Q: The target is the methicillin resistance regulatory protein MecI: MTRKTNNRVELTKCEAEVMEVVWDRQCVTVNDVVDSIDRNLAYTTVLTTMRILEDKGIVARGEKIGRALTYTAKVSRDQVRAGMLRALTDQLFGGSARSLVLSLIQSEAVSIDDIEAVKHAAAQLDDGQRGL

The starting minibinder is: SFQADLDEAAREAGLTGDGDRLGNLAYFVIKTTYEDLAAAVRRTARRRARRTSSGRTRRRIARQARTLESLIGRLLIKIFRHLMKPIRAQ

Backbone model:
């Protein structure tokens, strides 16, 4: 039985760039990724990154298209984000979500006015859903 | 735009290449959270725009969606800057 740990889903910058293509296109070859990433990454760099992602269980090989291997995501963007947030919380706040929340409140980096503005704008957009 | 503002905030916080692990984690979390929330806002706006034949009402819905996306983006950039403080203070 494979036991999942929350901290195993953490991407490097290059891995994240590759995964954004995989999530967006859902089924890709290495060349698809090379062609999609704005910066000029070598084919061998993307191939190596894809193999690392496969070894981490983040992507799986799919059916071939011609002679080219395809890759699909085994984990969602949401799962990866949760794991990376967990890694931040562990490193910066001792794994305590309470400490993270307390830090936001005490710092005044985010004010009540900020939250109320978002709430009011969301309510305005939602207003058209009333039946009558 | 949000992406331009996030990249400026990252530059101001000293976020550089692959070697800045914690900074890159914070950047990824904030960026993907905005993208998902903005997509949800746009889906809601499109659904409502289809329920009206009024061009004026469609334009109002579009403005409301842009306002909400902007407010969400500004909030997330404030949170990003807050997260970068302890990362830089190491």

A: Every structure and outcome here reflects a computed view of the interface, not a laboratory measurement.

Q: What comes of isoleucine in place of Asp18 and phenylalanine in place of Ala26 in the binder?

A: The candidate ranks far worse, with no reliable binding arrangement predicted. Loop residue Asp18 has no steady contact, while Ala26, in helix 2, rests against the target's Leu88. A ring may be too bulky there, though either replacement could be responsible.

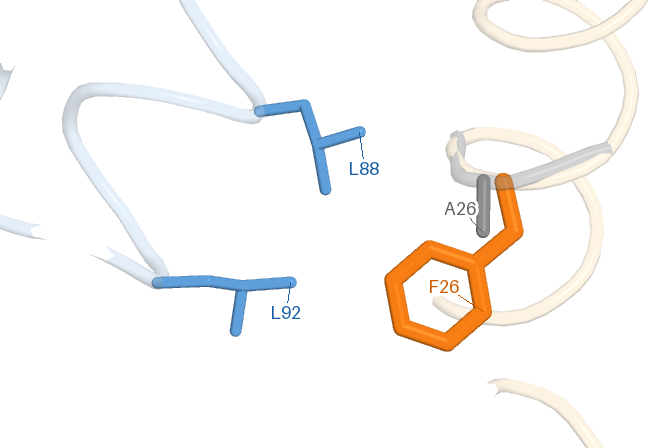
Phenylalanine (orange) in place of Ala26 (gray), with target Leu88 and Leu92 (blue). In every panel, a dashed line is a polar contact in that particular model; the text counts only contacts that most of the models share.

Q: And leucine in place of Ala26?

A: It ranks better and becomes the current lead. Leucine meets target Leu88 as alanine does, probably filling the space more fully. Binder Asn24 and Thr32 gain packing against target Lys13 and Arg81, respectively, while Pro86 slips from target Leu92.

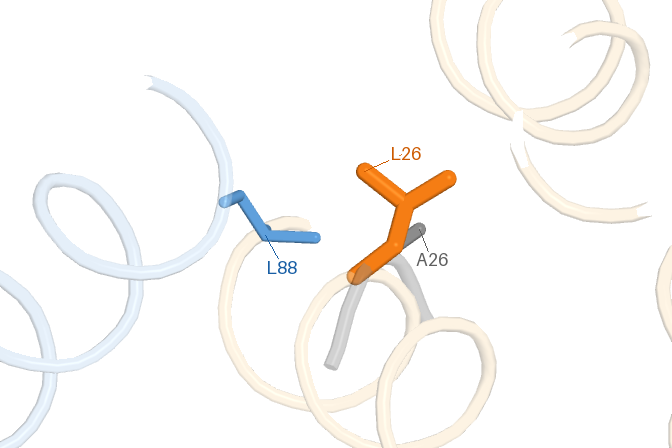
Leucine in place of Ala26, beside target Leu88.

Q: What about histidine in place of Asn24 and arginine in place of Lys31?

A: The ranking hardly moves, and neither is kept. Histidine still lies against target Lys13, and arginine, positive like lysine, preserves the salt bridge to target Glu20.

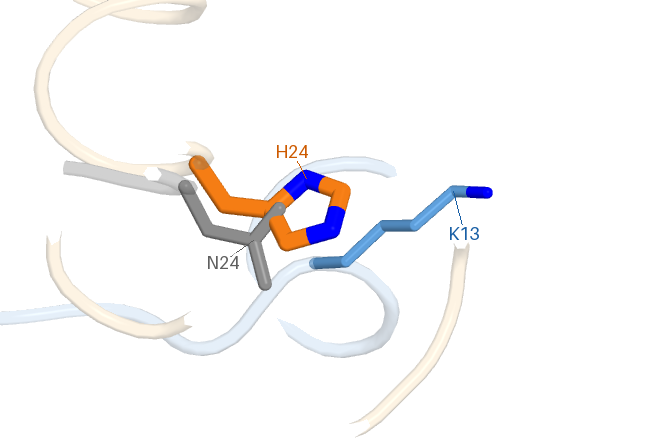
Histidine in place of Asn24, beside target Lys13.

Q: Suppose histidine in place of Asn24 comes with isoleucine in place of Pro86?

A: The modelled interface improves, and both enter the current lead. Position 24 keeps its contact. In helix 3, proline only grazes target Leu92, whereas isoleucine packs against Leu92 and Phe93. Covering that hydrophobic patch plausibly helps, although the replacement is not tested alone. Binder Asp36 loses its salt bridge to target Arg77, and Arg48 its packing against target Leu125.

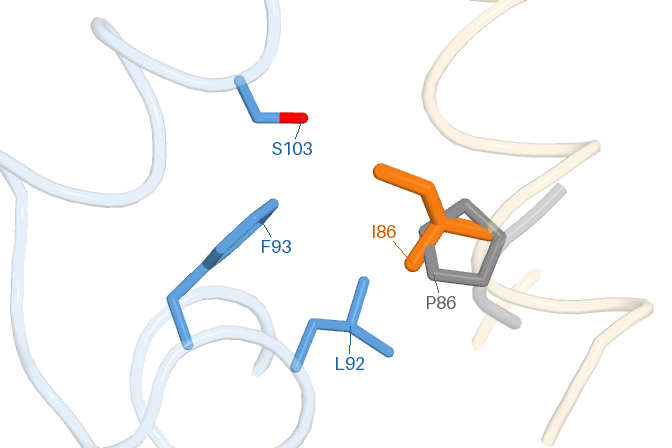
Isoleucine in place of Pro86, with target Leu92, Phe93 and Ser103.

Q: How do aspartate in place of Arg21 and valine in place of Ala65 fare?

A: They are inferior by the score and are dropped. Arg21 forms a salt bridge with target Glu10, while aspartate, negative like that partner, holds no steady contact. Valine meets target Leu125 more fully than alanine, apparently without making up the loss.

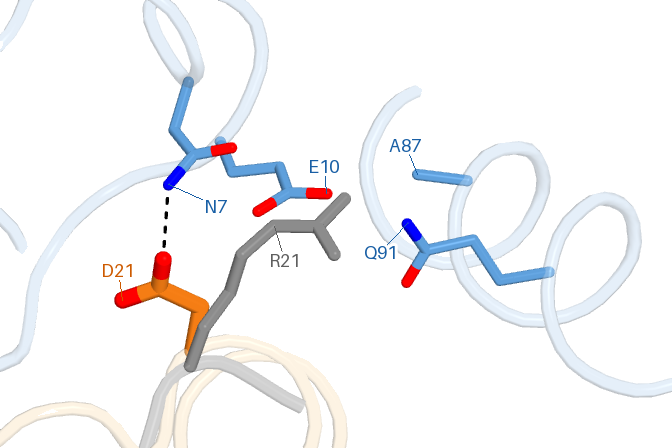
Aspartate in place of Arg21, with target Asn7, Glu10, Ala87 and Gln91.

Q: What of leucine in place of Phe28 and alanine in place of Ile72?

A: This candidate ranks worse than the current lead. Phe28 nestles among target Ala16, Trp23, Val80, Arg81 and Met84; leucine reaches only Ala16 and Met84. Binder Lys31 also loses its salt bridge. Position 72 just brushes target Val118 either way, so the missing ring is the likelier cause.

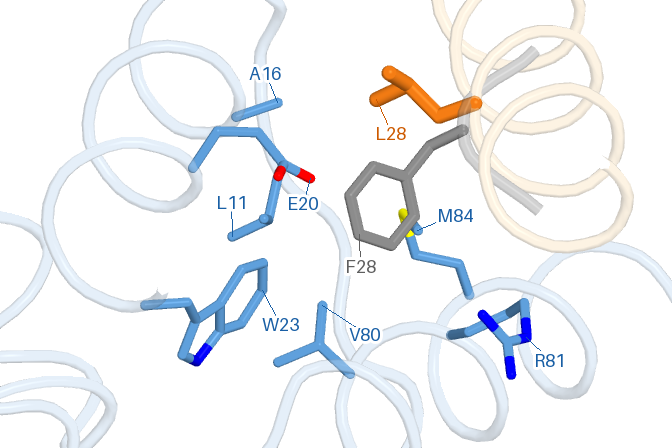
Leucine in place of Phe28, with target residues including Ala16, Trp23 and Met84.

Q: And valine in place of Leu22 with glutamine in place of Val29?

A: The calculation strongly disfavors them and cannot place the binder with confidence. In the current lead, Leu22 touches target Leu88 and Gln91, and Val29 sits against target Arg81, Met84 and Leu85. Shortening one and making the other polar may both undermine this largely hydrophobic packing.

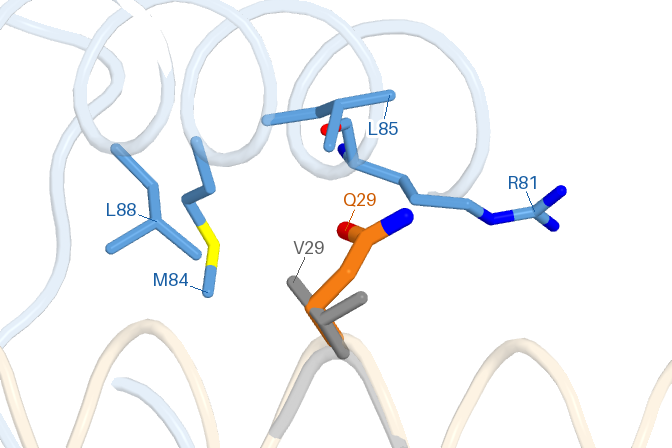
Glutamine in place of Val29, with target Arg81, Met84, Leu85 and Leu88.

Q: What does aspartate in place of Leu83 do?

A: It is expected to hurt greatly, and no dependable pose emerges. Leu83 lies against target Phe93 and Leu104, where burying a charge is probably costly. Leucine stays.

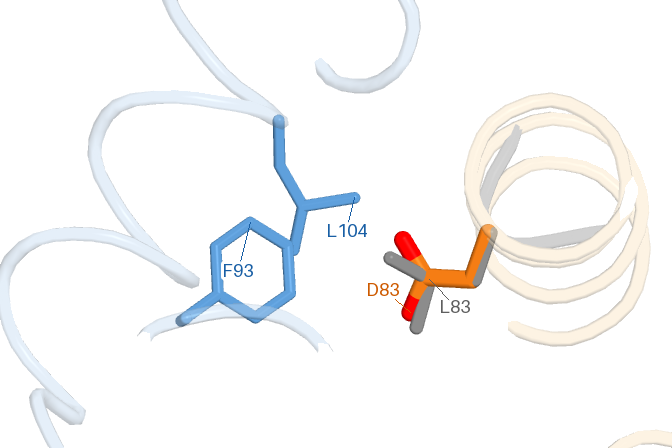
Aspartate in place of Leu83, laid onto the earlier design's pose, with target Phe93 and Leu104.

Q: And lysine in place of Arg88?

A: It ranks about level and is not adopted. Neither side chain steadily engages the target, though binder Arg48 regains packing against target Leu125.

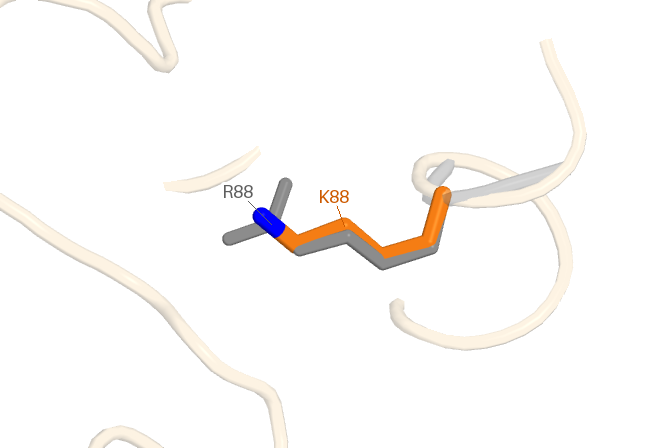
Lysine in place of Arg88, with no target residue close enough to draw.

Q: How about tyrosine in place of Leu26 and arginine in place of Glu35?

A: The pair ranks far worse than the current lead, leaving the binder's placement uncertain. Tyrosine may crowd target Leu88, as suspected for phenylalanine. Glu35 sits near the target's like-charged Glu20 but forms a salt bridge with its Arg77, which arginine could repel. The two effects cannot be separated.

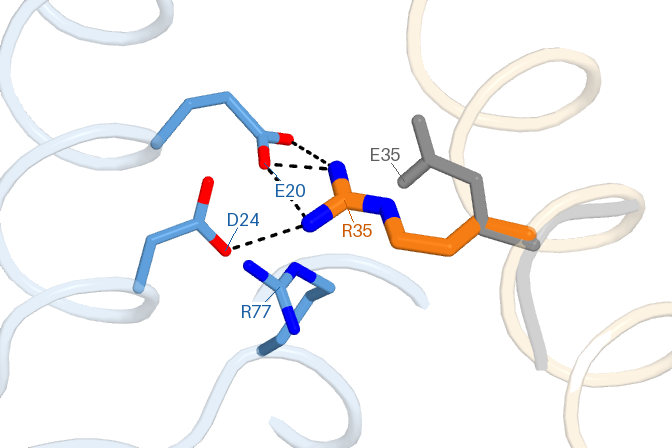
Arginine in place of Glu35, with target Glu20, Asp24 and Arg77.

Q: What happens with leucine in place of both Ala65 and His82?

A: The modelled interface deteriorates sharply, so neither is kept. His82 hydrogen-bonds to target Ser103 and Ser107 and packs against Ser103, Leu104 and Ala109. Leucine touches Leu104 and Ser107, but its side chain cannot form those bonds, which may explain the decline. Position 65 also loses its faint contact with target Leu125.

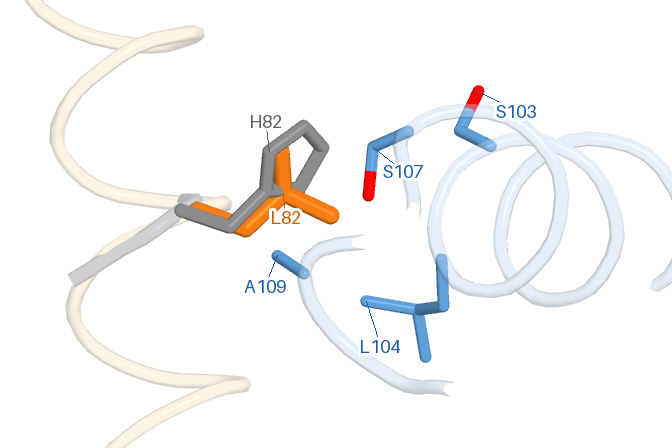
Leucine in place of His82, with target Ser103, Leu104, Ser107 and Ala109.

Q: And valine in place of Thr33 with glutamate in place of Ala65?

A: The candidate is inferior by the score and is set aside. Before and after, position 33 only skims target Arg81, and position 65 target Leu125. The contacts do not explain this result.

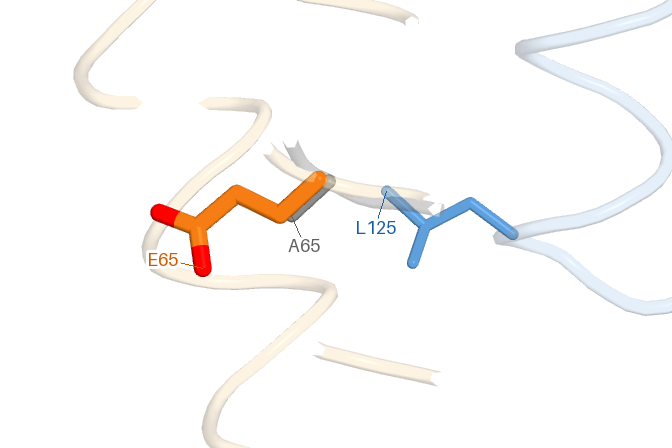
Glutamate in place of Ala65, beside target Leu125.

Q: What about leucine in place of Phe28 with tryptophan in place of His82?

A: That ranks far worse than the current lead. Leucine again gives up target Trp23, Val80 and Arg81, and binder Lys31 loses its salt bridge. Tryptophan reaches target Phe93 and keeps the hydrogen bond to Ser107, but loses the one to Ser103. The drop exceeds that of the earlier Leu28 candidate, suggesting tryptophan adds a cost.

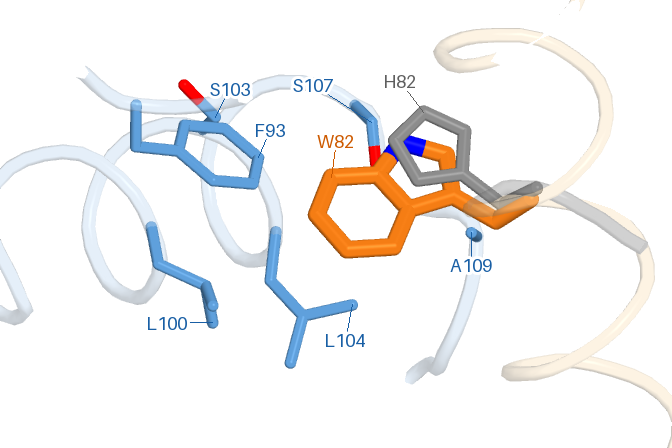
Tryptophan in place of His82, with target residues including Phe93, Ser103 and Ser107.

Q: How does alanine in place of Asp5 fare?

A: The ranking is essentially unchanged, and aspartate stays. This helix 1 position has no lasting target contact with either residue.

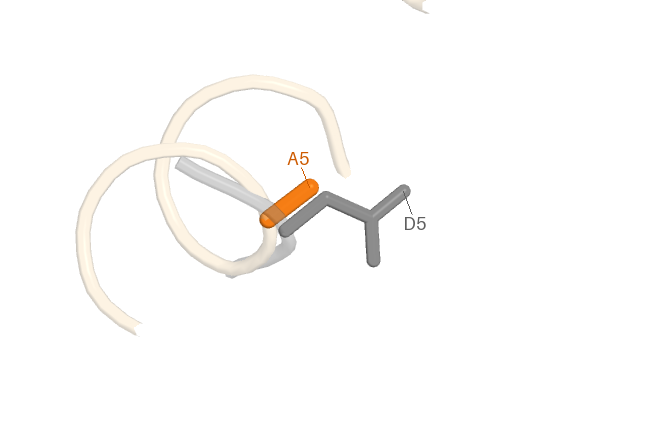
Alanine in place of Asp5, with no target residue near enough to show.

Q: And arginine in place of Glu12?

A: It is roughly neutral and is not carried forward. Neither residue steadily contacts the target. Binder Asp36 and Arg48 recover their contacts with target Arg77 and Leu125, without evident benefit.

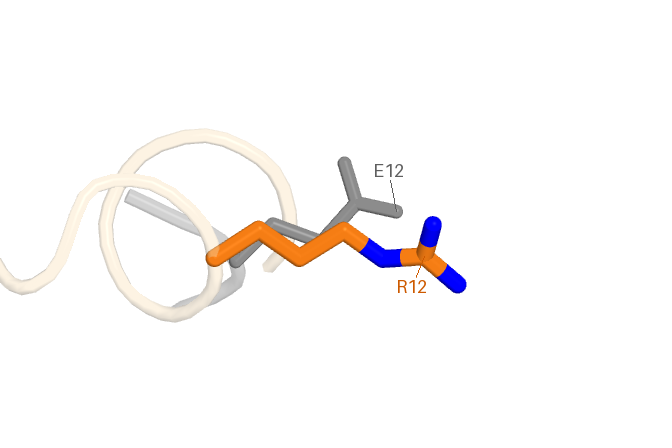
Arginine in place of Glu12, with no target residue within drawing range.

Q: What follows from phenylalanine in place of Leu22 and methionine in place of Gln90?

A: They are disfavored by the calculation, and the current lead stands. Phenylalanine keeps leucine's target partners, Leu88 and Gln91, while methionine, at the binder's tail, keeps target Leu92 and adds Gln91. These contacts offer no clear reason for the decline.

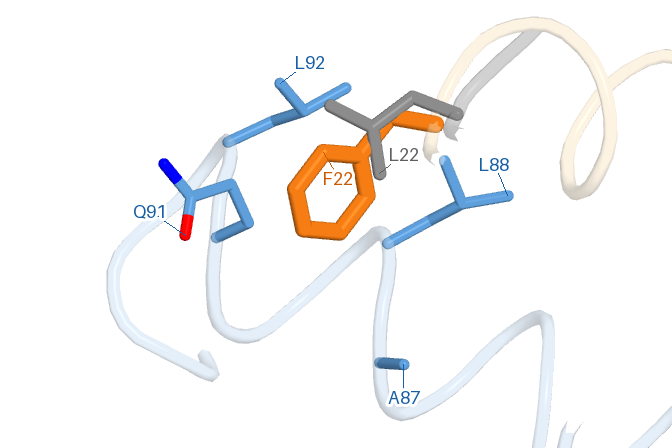
Phenylalanine in place of Leu22, with target Ala87, Leu88, Gln91 and Leu92.

Q: And asparagine in place of His24 with isoleucine in place of Thr44?

A: The candidate ranks about the same, so neither is kept. Asparagine only grazes target Lys13 and Met84, where histidine packs against Lys13, and position 44 meets target Leu125 either way. This hints that Ile86 matters more than His24 in their earlier joint gain.

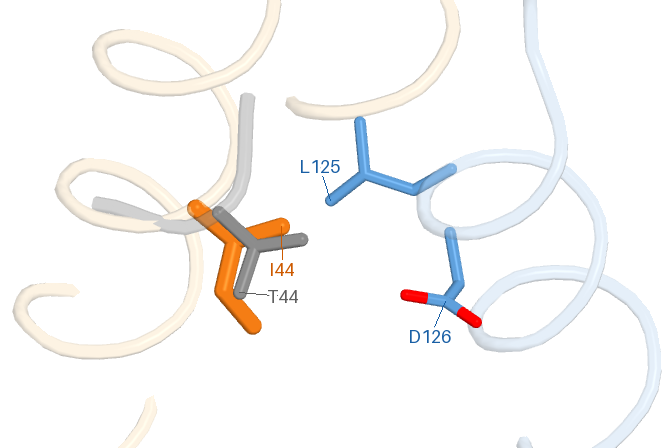
Isoleucine in place of Thr44, with target Leu125 and Asp126.

Q: Which design ranks best overall?

A: The one with leucine in place of Ala26, histidine in place of Asn24 and isoleucine in place of Pro86. It ranks far better than the start, with a confidently predicted interface.

Its sequence is: SFQADLDEAAREAGLTGDGDRLGHLLYFVIKTTYEDLAAAVRRTARRRARRTSSGRTRRRIARQARTLESLIGRLLIKIFRHLMKIIRAQ

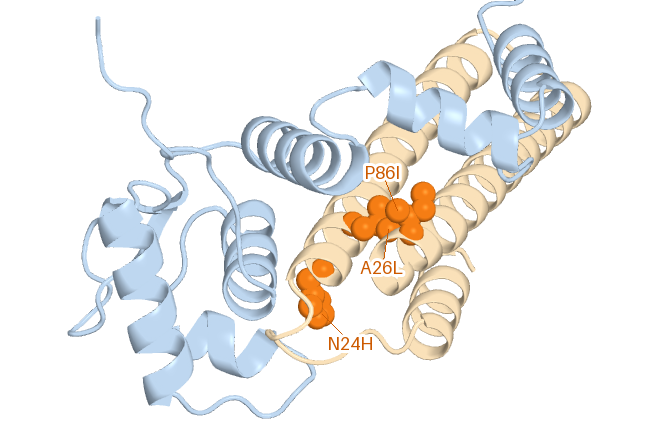
The whole final complex, with the target pale blue, the binder pale orange and side chains that differ from the start as orange spheres.

Q: What does this target want from a binder?

A: The predictions favor hydrophobic faces on helices 2 and 3, supported by matched polar contacts. On helix 2, that means an aromatic Phe28 by target Trp23, and aliphatic Leu22, Leu25, Leu26 and Val29 over the target's Met84, Leu85 and Leu88. Around them, binder Arg21, Lys31, Glu35 and Asp36 pair with target Glu10, Glu20, Arg77 and Arg81, respectively.

On helix 3, they favor His82 hydrogen-bonding to target Ser103 and Ser107, with nonpolar Leu83, Ile86 and Ile87 covering the target's Leu92, Phe93 and Leu104. Binder Leu68, Leu71, Leu75 and Ile79 extend that face, though none is varied here.

The clearest thing to avoid is aspartate at 83. Paired replacements also argue, less directly, against aromatic rings at 22 or 26, a smaller residue at 28, a polar one at 29, reversed charges at 21 or 35, and giving up the histidine at 82.